The target is a DUF4286 family protein from Bacteroides sp., with the sequence: MMTIFNTTFFFAEAIAEKLRAELRTHWLKASTSLGVLPPLVLRMDAEEGVCRLAIQTYLQSPVEAERFEQEIASVLISYLTSMFGPEQFTAFSTIMEETEL

The binder is a nanobody of 118 residues, which starts as: QVQLQESGGGLVQAGGSLRLSCAASGTTSSIFFTGWYRQAPGKERELVAGISDDGDTRYADSVKSRFTISRDNAKNTVYLQMNSLKPEDTAVYYCAAFAFDGVYRFYWGQGTQVTVSS

Folding the sequences together gives this model.
Amino acid sequence: MMTIFNTTFFFAEAIAEKLRAELRTHWLKASTSLGVLPPLVLRMDAEEGVCRLAIQTYLQSPVEAERFEQEIASVLISYLTSMFGPEQFTAFSTIMEETEL
Amino acid sequence: QVQLQESGGGLVQAGGSLRLSCAASGTTSSIFFTGWYRQAPGKERELVAGISDDGDTRYADSVKSRFTISRDNAKNTVYLQMNSLKPEDTAVYYCAAFAFDGVYRFYWGQGTQVTVSS
Repeated sequence: MMTIFNTTFFFAEAIAEKLRAELRTHWLKASTSLGVLPPLVLRMDAEEGVCRLAIQTYLQSPVEAERFEQEIASVLISYLTSMFGPEQFTAFSTIMEETEL
Repeated sequence: QVQLQESGGGLVQAGGSLRLSCAASGTTSSIFFTGWYRQAPGKERELVAGISDDGDTRYADSVKSRFTISRDNAKNTVYLQMNSLKPEDTAVYYCAAFAFDGVYRFYWGQGTQVTVSS
């Protein structure tokens, strides 16, 4: 059974190139190093000039997901928010577990 | 571990200049971003200027063209040159650093008061 740490990023087109580079350097590197599977990077259609993408990090358990949130995600979101400003950048994370129907 | 020591604050008349310094010690090679933040009474702390390890800079709109951030890597020191100071710039100014050494960490200095009199 696998735990998914999903983060959806919302950002202005004006910062898109620099934001993607920051995510590659810090977030994707951490997701690749700590994940049990390669992370999934997903583009979503832009709405009203707001770009959207998600990064899914595959982790062994909810405990590992909470650690990722505390040691990686919350710090990097604070960093990115201070770099770009809350009017151009925001992100939301959700911890999900694989399940059966 | 990173420690930050600010200096250069004080009282200045409107239109004047100050230069703030943020000297970093400890595991300074782990720092990838240093910023100057300020907090006025009754307001939230805000980023004033920041500099990344690749040299990119960012400024708040309210200080653009008046303030300049720079870095001296040999001294592990980041500077904020503040020109054309206004009473609205009155605040406690904090230096902060983002670092990675296997985990991400954020470090704050103790702050330095800047007071601009009209």

The site lies on the target's helices, where Ile72, Val75, Leu76, Tyr79 and Met83 form a largely nonpolar surface alongside the polar His26, Ser78 and Ser82. The nanobody meets it with its three binding loops, CDR1 to CDR3, and with framework residues Tyr37 and Leu47. Residues are numbered sequentially along each chain, without an antibody numbering scheme.

All structures and outcomes described here are computed predictions, and none has been measured. Each round makes substitutions in the parent sequence, the best binder so far, and is judged against it.

Round 1 combines Phe33→Leu and Tyr104→Met. In CDR1, Phe33 rests on the target's Tyr79 and Met83; in CDR3, Tyr104 hydrogen-bonds to target His26 and lies against His26, Ile72, Val75 and Leu76. The pair is predicted to destabilize the complex greatly and is dropped. No reliable pose emerges. One or both rings may supply needed packing, but their effects cannot be separated.

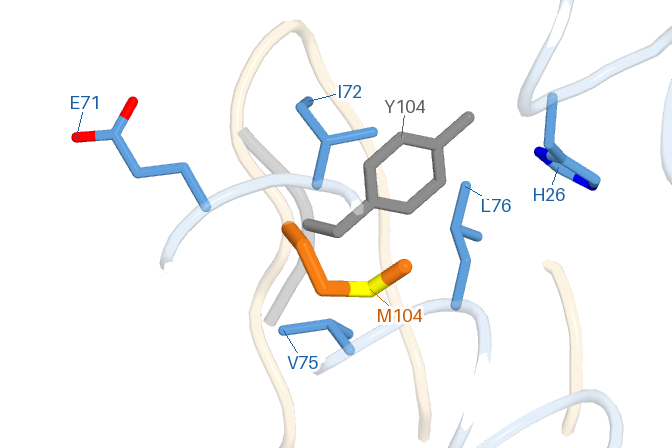
Tyr104→Met is laid onto the parent's pose, with the old side chain gray, the new one orange, and target His26, Glu71, Ile72, Val75 and Leu76 blue. Dashes in these pictures mark polar contacts in a single prediction; only those that persist from model to model count as bonds in the text.

Round 2 pairs Phe33→Leu with Tyr104→Phe, which keeps the ring at 104 but removes the hydroxyl facing target His26. By the model, this variant is far less likely to bind, and it cannot be placed with confidence. A ring at 104 is apparently insufficient; the cause could be Leu33, the missing hydroxyl or both.

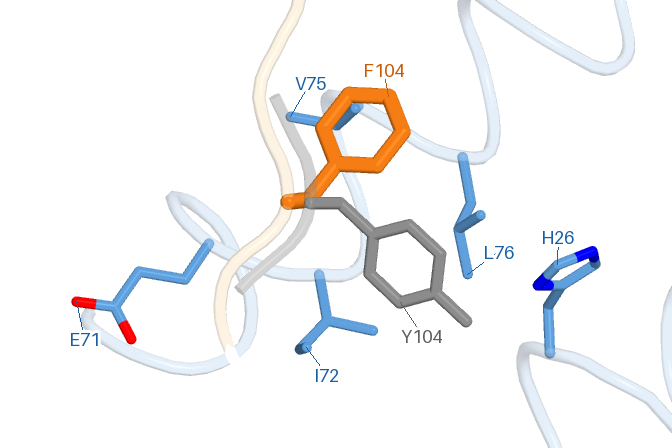
Tyr104→Phe is overlaid on the parent's pose beside target His26, Glu71, Ile72, Val75 and Leu76.

Round 3 makes Asp56→Ser and Arg58→Tyr in CDR2, and Phe98→Leu in CDR3. Asp56 forms a salt bridge with target Lys18. Arg58 hydrogen-bonds to the target backbone at Ser82 and Met83 and touches Met83 and Phe84, while Phe98 covers target Val75, Ser78 and Tyr79. The modelled interaction gets much weaker, and the parent sequence stands. With no dependable pose, one can only suggest that altering polar anchors and aromatic packing together costs too much.

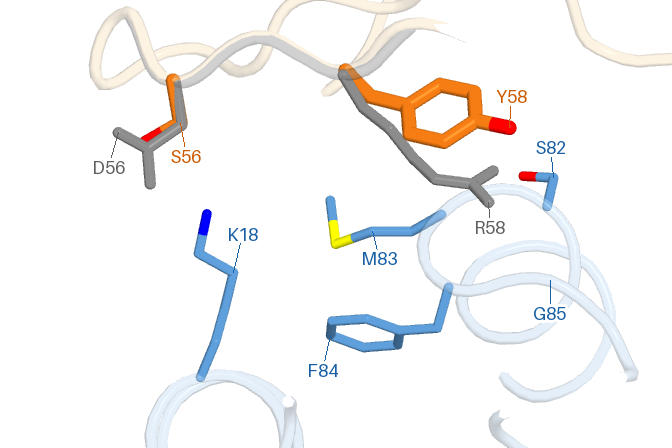
Arg58→Tyr and Asp56→Ser are set on the parent's pose near target Lys18, Ser82, Met83, Phe84 and Gly85.

Round 4 tries Val103→Ile at a CDR3 position that grazes target Glu71. Predicted stability is essentially unchanged, so the substitution is not kept. Isoleucine also only brushes Glu71, although the binder's Tyr104 gains a backbone-to-backbone hydrogen bond with that residue. The extra carbon probably finds little to bury.

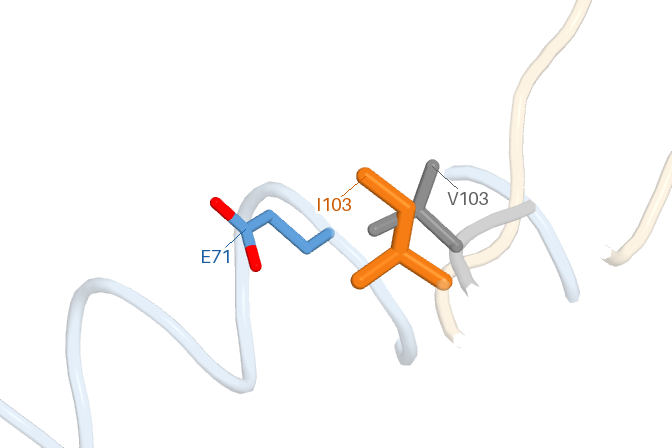
Val103→Ile is shown next to target Glu71.

Round 5 joins Asp53→Ser, at a CDR2 position with no lasting target contact, to Phe98→Tyr, over the target's Val75, Ser78 and Tyr79. Together they are predicted to stabilize the complex, and both enter the parent sequence. Tyr98 keeps the packing and adds a hydrogen bond to Ser78, while the binder's Arg58 loses its bond to target Ser82. A hydroxyl reaching a polar partner from an already seated ring is a plausible explanation, though Ser53 may contribute indirectly.

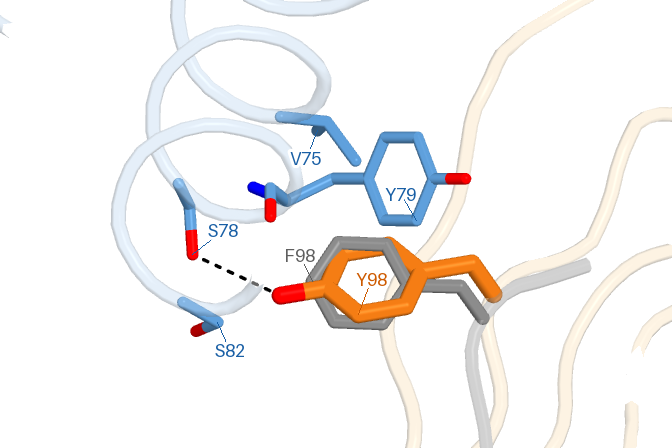
Phe98→Tyr appears with target Val75, Ser78, Tyr79 and Ser82.

Round 6 introduces Phe33→Glu and Val103→Leu. Phe33 sits on target Tyr79 and Met83, and Val103 now leans on target Glu71. The modelled interaction weakens, and neither is retained. Leu103 still meets Glu71, but Glu33 reaches only Tyr79. Losing Met83 and bringing a charge to a nonpolar patch is the likelier cause, although the pairing leaves this unproven.

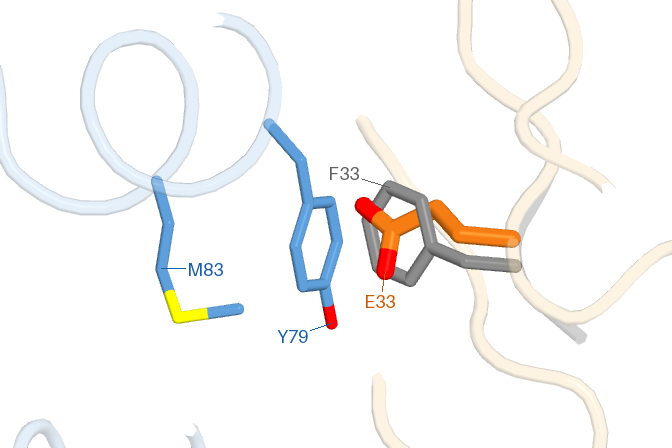
Phe33→Glu is drawn against target Tyr79 and Met83.

Round 7 makes Tyr104→Val alone, replacing the side chain that spans the target's His26, Ile72, Val75 and Leu76. Binding becomes far less likely, by the model, and the parent sequence is kept. There is no trustworthy pose to inspect. Valine is short and has no hydroxyl, so it presumably gives up His26 with nothing in this sequence to compensate.

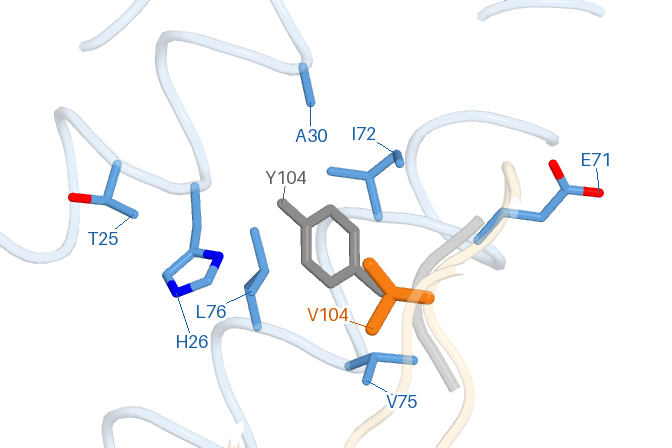
Tyr104→Val is placed on the parent's pose among target Thr25, His26, Ala30, Glu71, Ile72, Val75 and Leu76.

Round 8 tests Phe106→Glu in CDR3, where the ring makes only glancing contact with target Val75. The substitution is predicted to stabilize the complex greatly and is carried forward. Glu106 hydrogen-bonds to target Ser78, and the binder's Arg58 gains contact with target Phe84. A poorly buried ring probably offers little here, whereas a carboxylate can face water and accept a bond from serine.

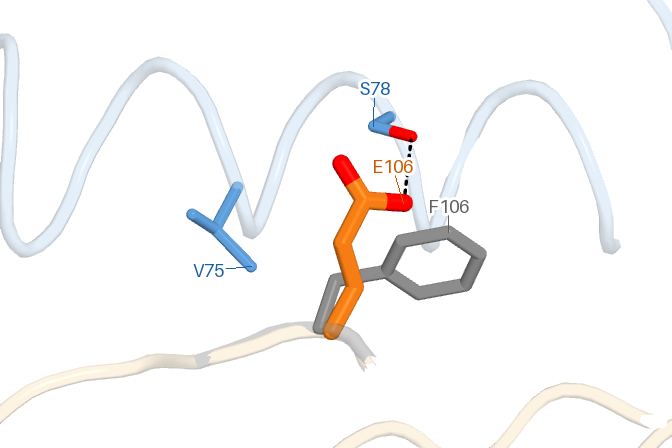
Phe106→Glu is shown with target Val75 and Ser78.

Round 9 combines Tyr98→Phe, Tyr104→Trp and Glu106→Phe. Tyr98 and Glu106 both hydrogen-bond to target Ser78, and Tyr104 links target His26 to the nonpolar patch. The modelled interaction is much weaker, no convincing pose is found, and all three are discarded. Losing both partners of Ser78 may be responsible, as may the bulk of tryptophan.

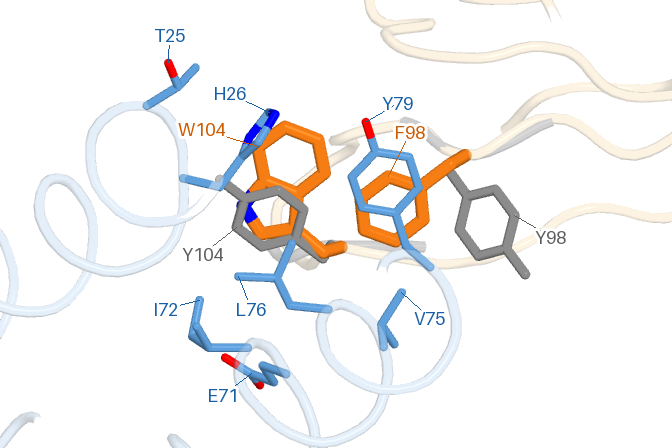
Tyr104→Trp and Tyr98→Phe are overlaid on the parent's pose with target Thr25, His26, Glu71, Ile72, Val75, Leu76 and Tyr79.

Round 10 brings together Phe100→Gln, Val103→Ile and Tyr104→Val, all in CDR3. Phe100 has no consistent partner, Val103 touches target Glu71, and Tyr104 holds target His26 and the nearby aliphatic residues. By the model, the variant is more likely to bind, and it becomes the parent sequence.

Gln100 now lies against target His26 and hydrogen-bonds to its side chain and backbone. Val104 keeps the target's Ile72, Val75 and Leu76 and the backbone bond to Glu71, which Ile103 also touches. In exchange, target Ser78 loses its bond to Glu106 and its packing with Tyr98, and the binder's Arg58 leaves target Phe84. The contrast with round 7 suggests a division of labour, with glutamine taking over tyrosine's polar role and valine its nonpolar one. Ile103 and Glu106 also differ from that round, however, so Gln100 cannot take sole credit.

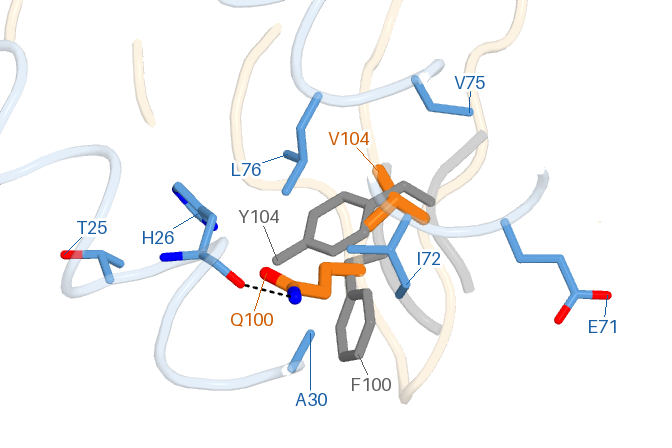
Tyr104→Val and Phe100→Gln appear among target Thr25, His26, Ala30, Glu71, Ile72, Val75 and Leu76.

Round 11 makes Phe32→Ser in CDR1 and Gly102→Val in CDR3. Phe32 contacts target His26 and Tyr79, while Gly102 skims target Ile72. The pair is predicted to destabilize the complex and is set aside. Ser32 retains only Tyr79, and Val102 finds no steady partner. Contacts shift elsewhere: the binder's Asp54 gains a salt bridge to target Lys18, and Arg58 moves from target Met83 to Ser82. Serine may be too small to reach His26, or the loop may need glycine's flexibility.

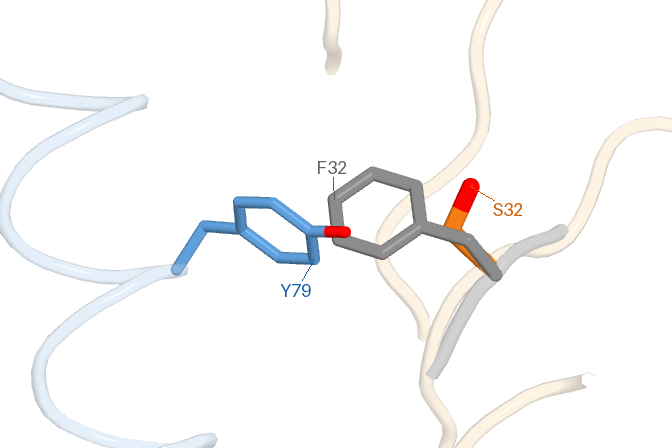
Phe32→Ser is shown by target Tyr79, with the parent laid onto the variant's pose.

Round 12 tries Tyr98→Lys, replacing a residue that covers target Val75 and Tyr79 and still hydrogen-bonds to Ser78. The modelled interaction gets far weaker, so tyrosine stays. Lysine touches Val75 and Tyr79 but makes no bond to Ser78. The binder's Tyr37 and Ile103 lose target Ser82 and Glu71 respectively, and its Asp54 approaches the like-charged target Glu22. A flexible, charged chain seems unable to seat the interface as the ring does.

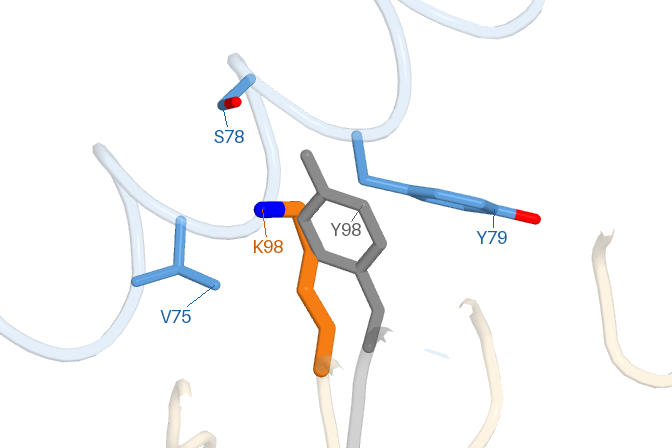
Tyr98→Lys is drawn with target Val75, Ser78 and Tyr79.

Round 13 places a neutral amide among the same target residues with Tyr98→Gln. This is predicted to destabilize the complex severely and is not adopted. Contact with Val75 and Tyr79 again survives without the Ser78 bond, several other contacts loosen, and binder Asp54 again nears target Glu22. Charge alone is thus unlikely to explain the lysine result; the ring and its hydroxyl appear to matter.

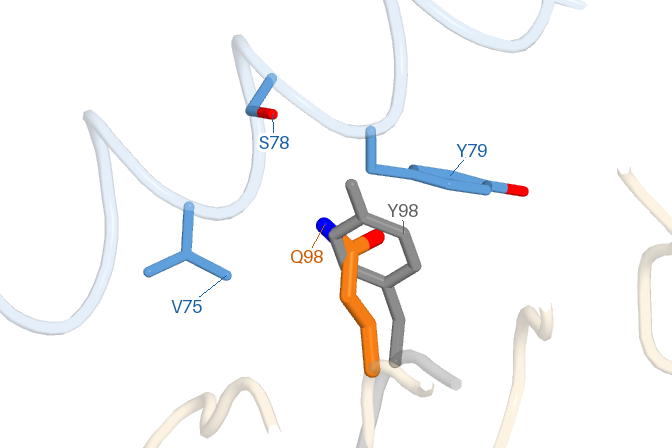
Tyr98→Gln is seen beside target Val75, Ser78 and Tyr79.

Round 14 pairs Arg58→Ser with Arg105→Thr. Arg58 touches target Met83 and bonds to its backbone, while Arg105, in CDR3, just reaches target Val75. By the model, binding is about as likely as before, and the parent sequence remains. Ser58 keeps the Met83 contacts and also bonds to the backbone of target Ser82; Thr105 has no regular contact. A small hydrogen-bond donor seems able to serve at 58.

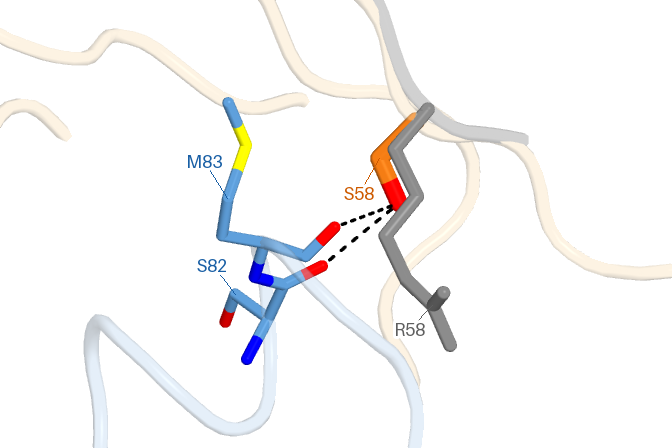
Arg58→Ser is shown near target Ser82 and Met83, with the parent laid onto the variant's pose.

Round 15 shortens the side chain resting on target Glu71 through Ile103→Ala. The modelled interaction holds roughly steady, and isoleucine is retained. Alanine still meets Glu71, though the binder's Arg58 loses its bond to target Met83. As in round 4, size at 103 appears to count for little.

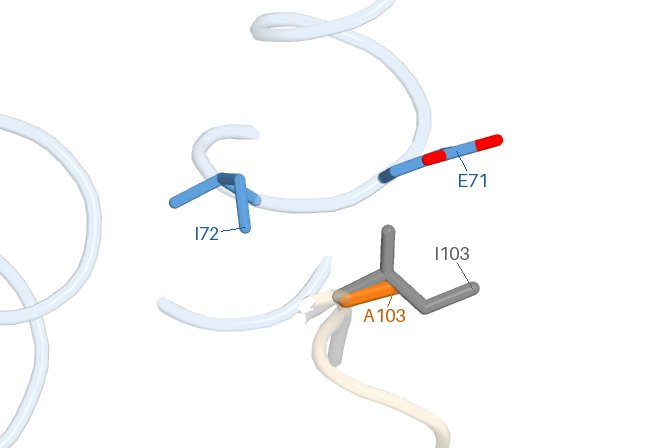
Ile103→Ala appears with target Glu71 and Ile72.

Round 16 enlarges the ring that meets target His26 and Tyr79 with Phe32→Trp. The variant is less likely to bind, by the model, and is not kept. Yet Trp32 preserves both contacts, hydrogen-bonds to both residues and also reaches target Leu76. The contacts do not explain this outcome.

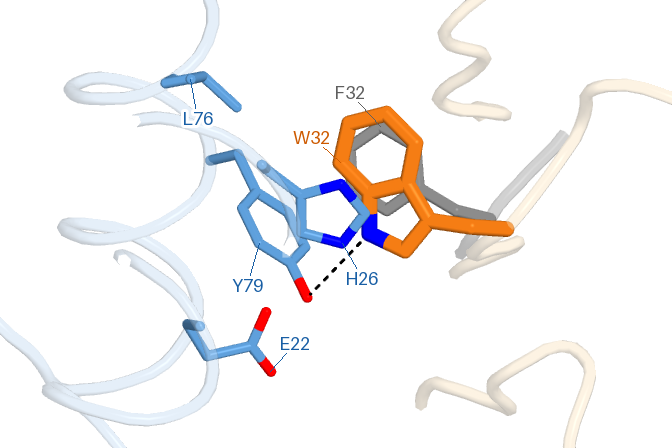
Phe32→Trp is drawn among target Glu22, His26, Leu76 and Tyr79.

Round 17 combines Phe32→Asn, at the contact with target His26 and Tyr79, and Arg58→Met, at the contact with target Met83. A large destabilization is predicted, and the parent sequence stands. Asn32 keeps only Tyr79, and Met58 merely brushes the target's Ser82, Met83 and Gly85. The binder's Gln100 also loses its packing and backbone bond with target His26. The grip probably loosens in two places, since asparagine lacks the ring and methionine's side chain cannot donate a hydrogen bond.

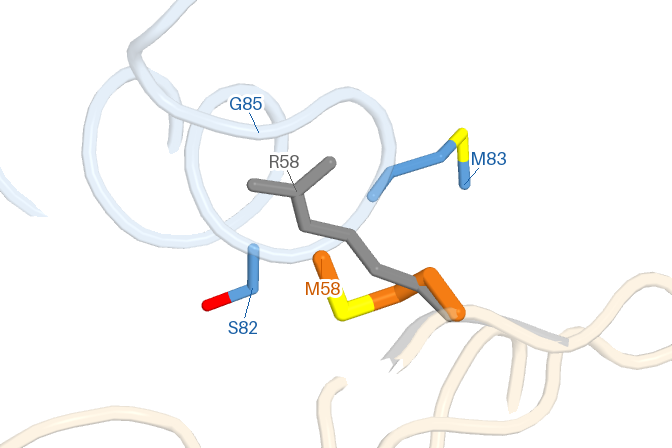
Arg58→Met is shown near target Ser82, Met83 and Gly85, with the parent laid onto the variant's pose.

The best design overall comes from round 10 and carries Asp53→Ser, Phe98→Tyr, Phe100→Gln, Val103→Ile, Tyr104→Val and Phe106→Glu. By the model it is far more likely to bind than the starting nanobody, and its interface is predicted with confidence.

Its sequence is: QVQLQESGGGLVQAGGSLRLSCAASGTTSSIFFTGWYRQAPGKERELVAGISSDGDTRYADSVKSRFTISRDNAKNTVYLQMNSLKPEDTAVYYCAAYAQDGIVREYWGQGTQVTVSS

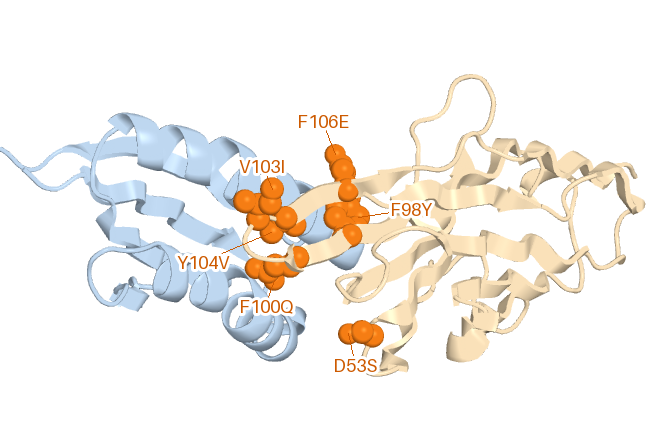
The whole final complex is shown with the target pale blue, the binder pale orange, and side chains that differ from the start as orange spheres.

Against this target, the predictions favor aromatic rings around its Tyr79, with polar partners for its His26, Ser78 and Ser82. On the binder, that means phenylalanine at 32 and 33 and tyrosine at 98, supported by Tyr37, which bonds to Ser82 but is never varied. Position 104 should cover the target's Ile72, Val75 and Leu76, and valine serves in a design where Gln100 engages His26. Glutamate is strongly preferred to phenylalanine at 106, although in the final model it touches only target Val75. Position 58 suits a donor to the target backbone, either arginine or serine, and 103 accepts aliphatic side chains of several sizes.

The predictions argue against lysine or glutamine at 98, tryptophan at 32, and shortening 104 without another hydrogen-bonding partner for His26. Small polar residues at 32, leucine or glutamate at 33, and tyrosine or methionine at 58 are also disfavored, though these are seen only alongside other substitutions.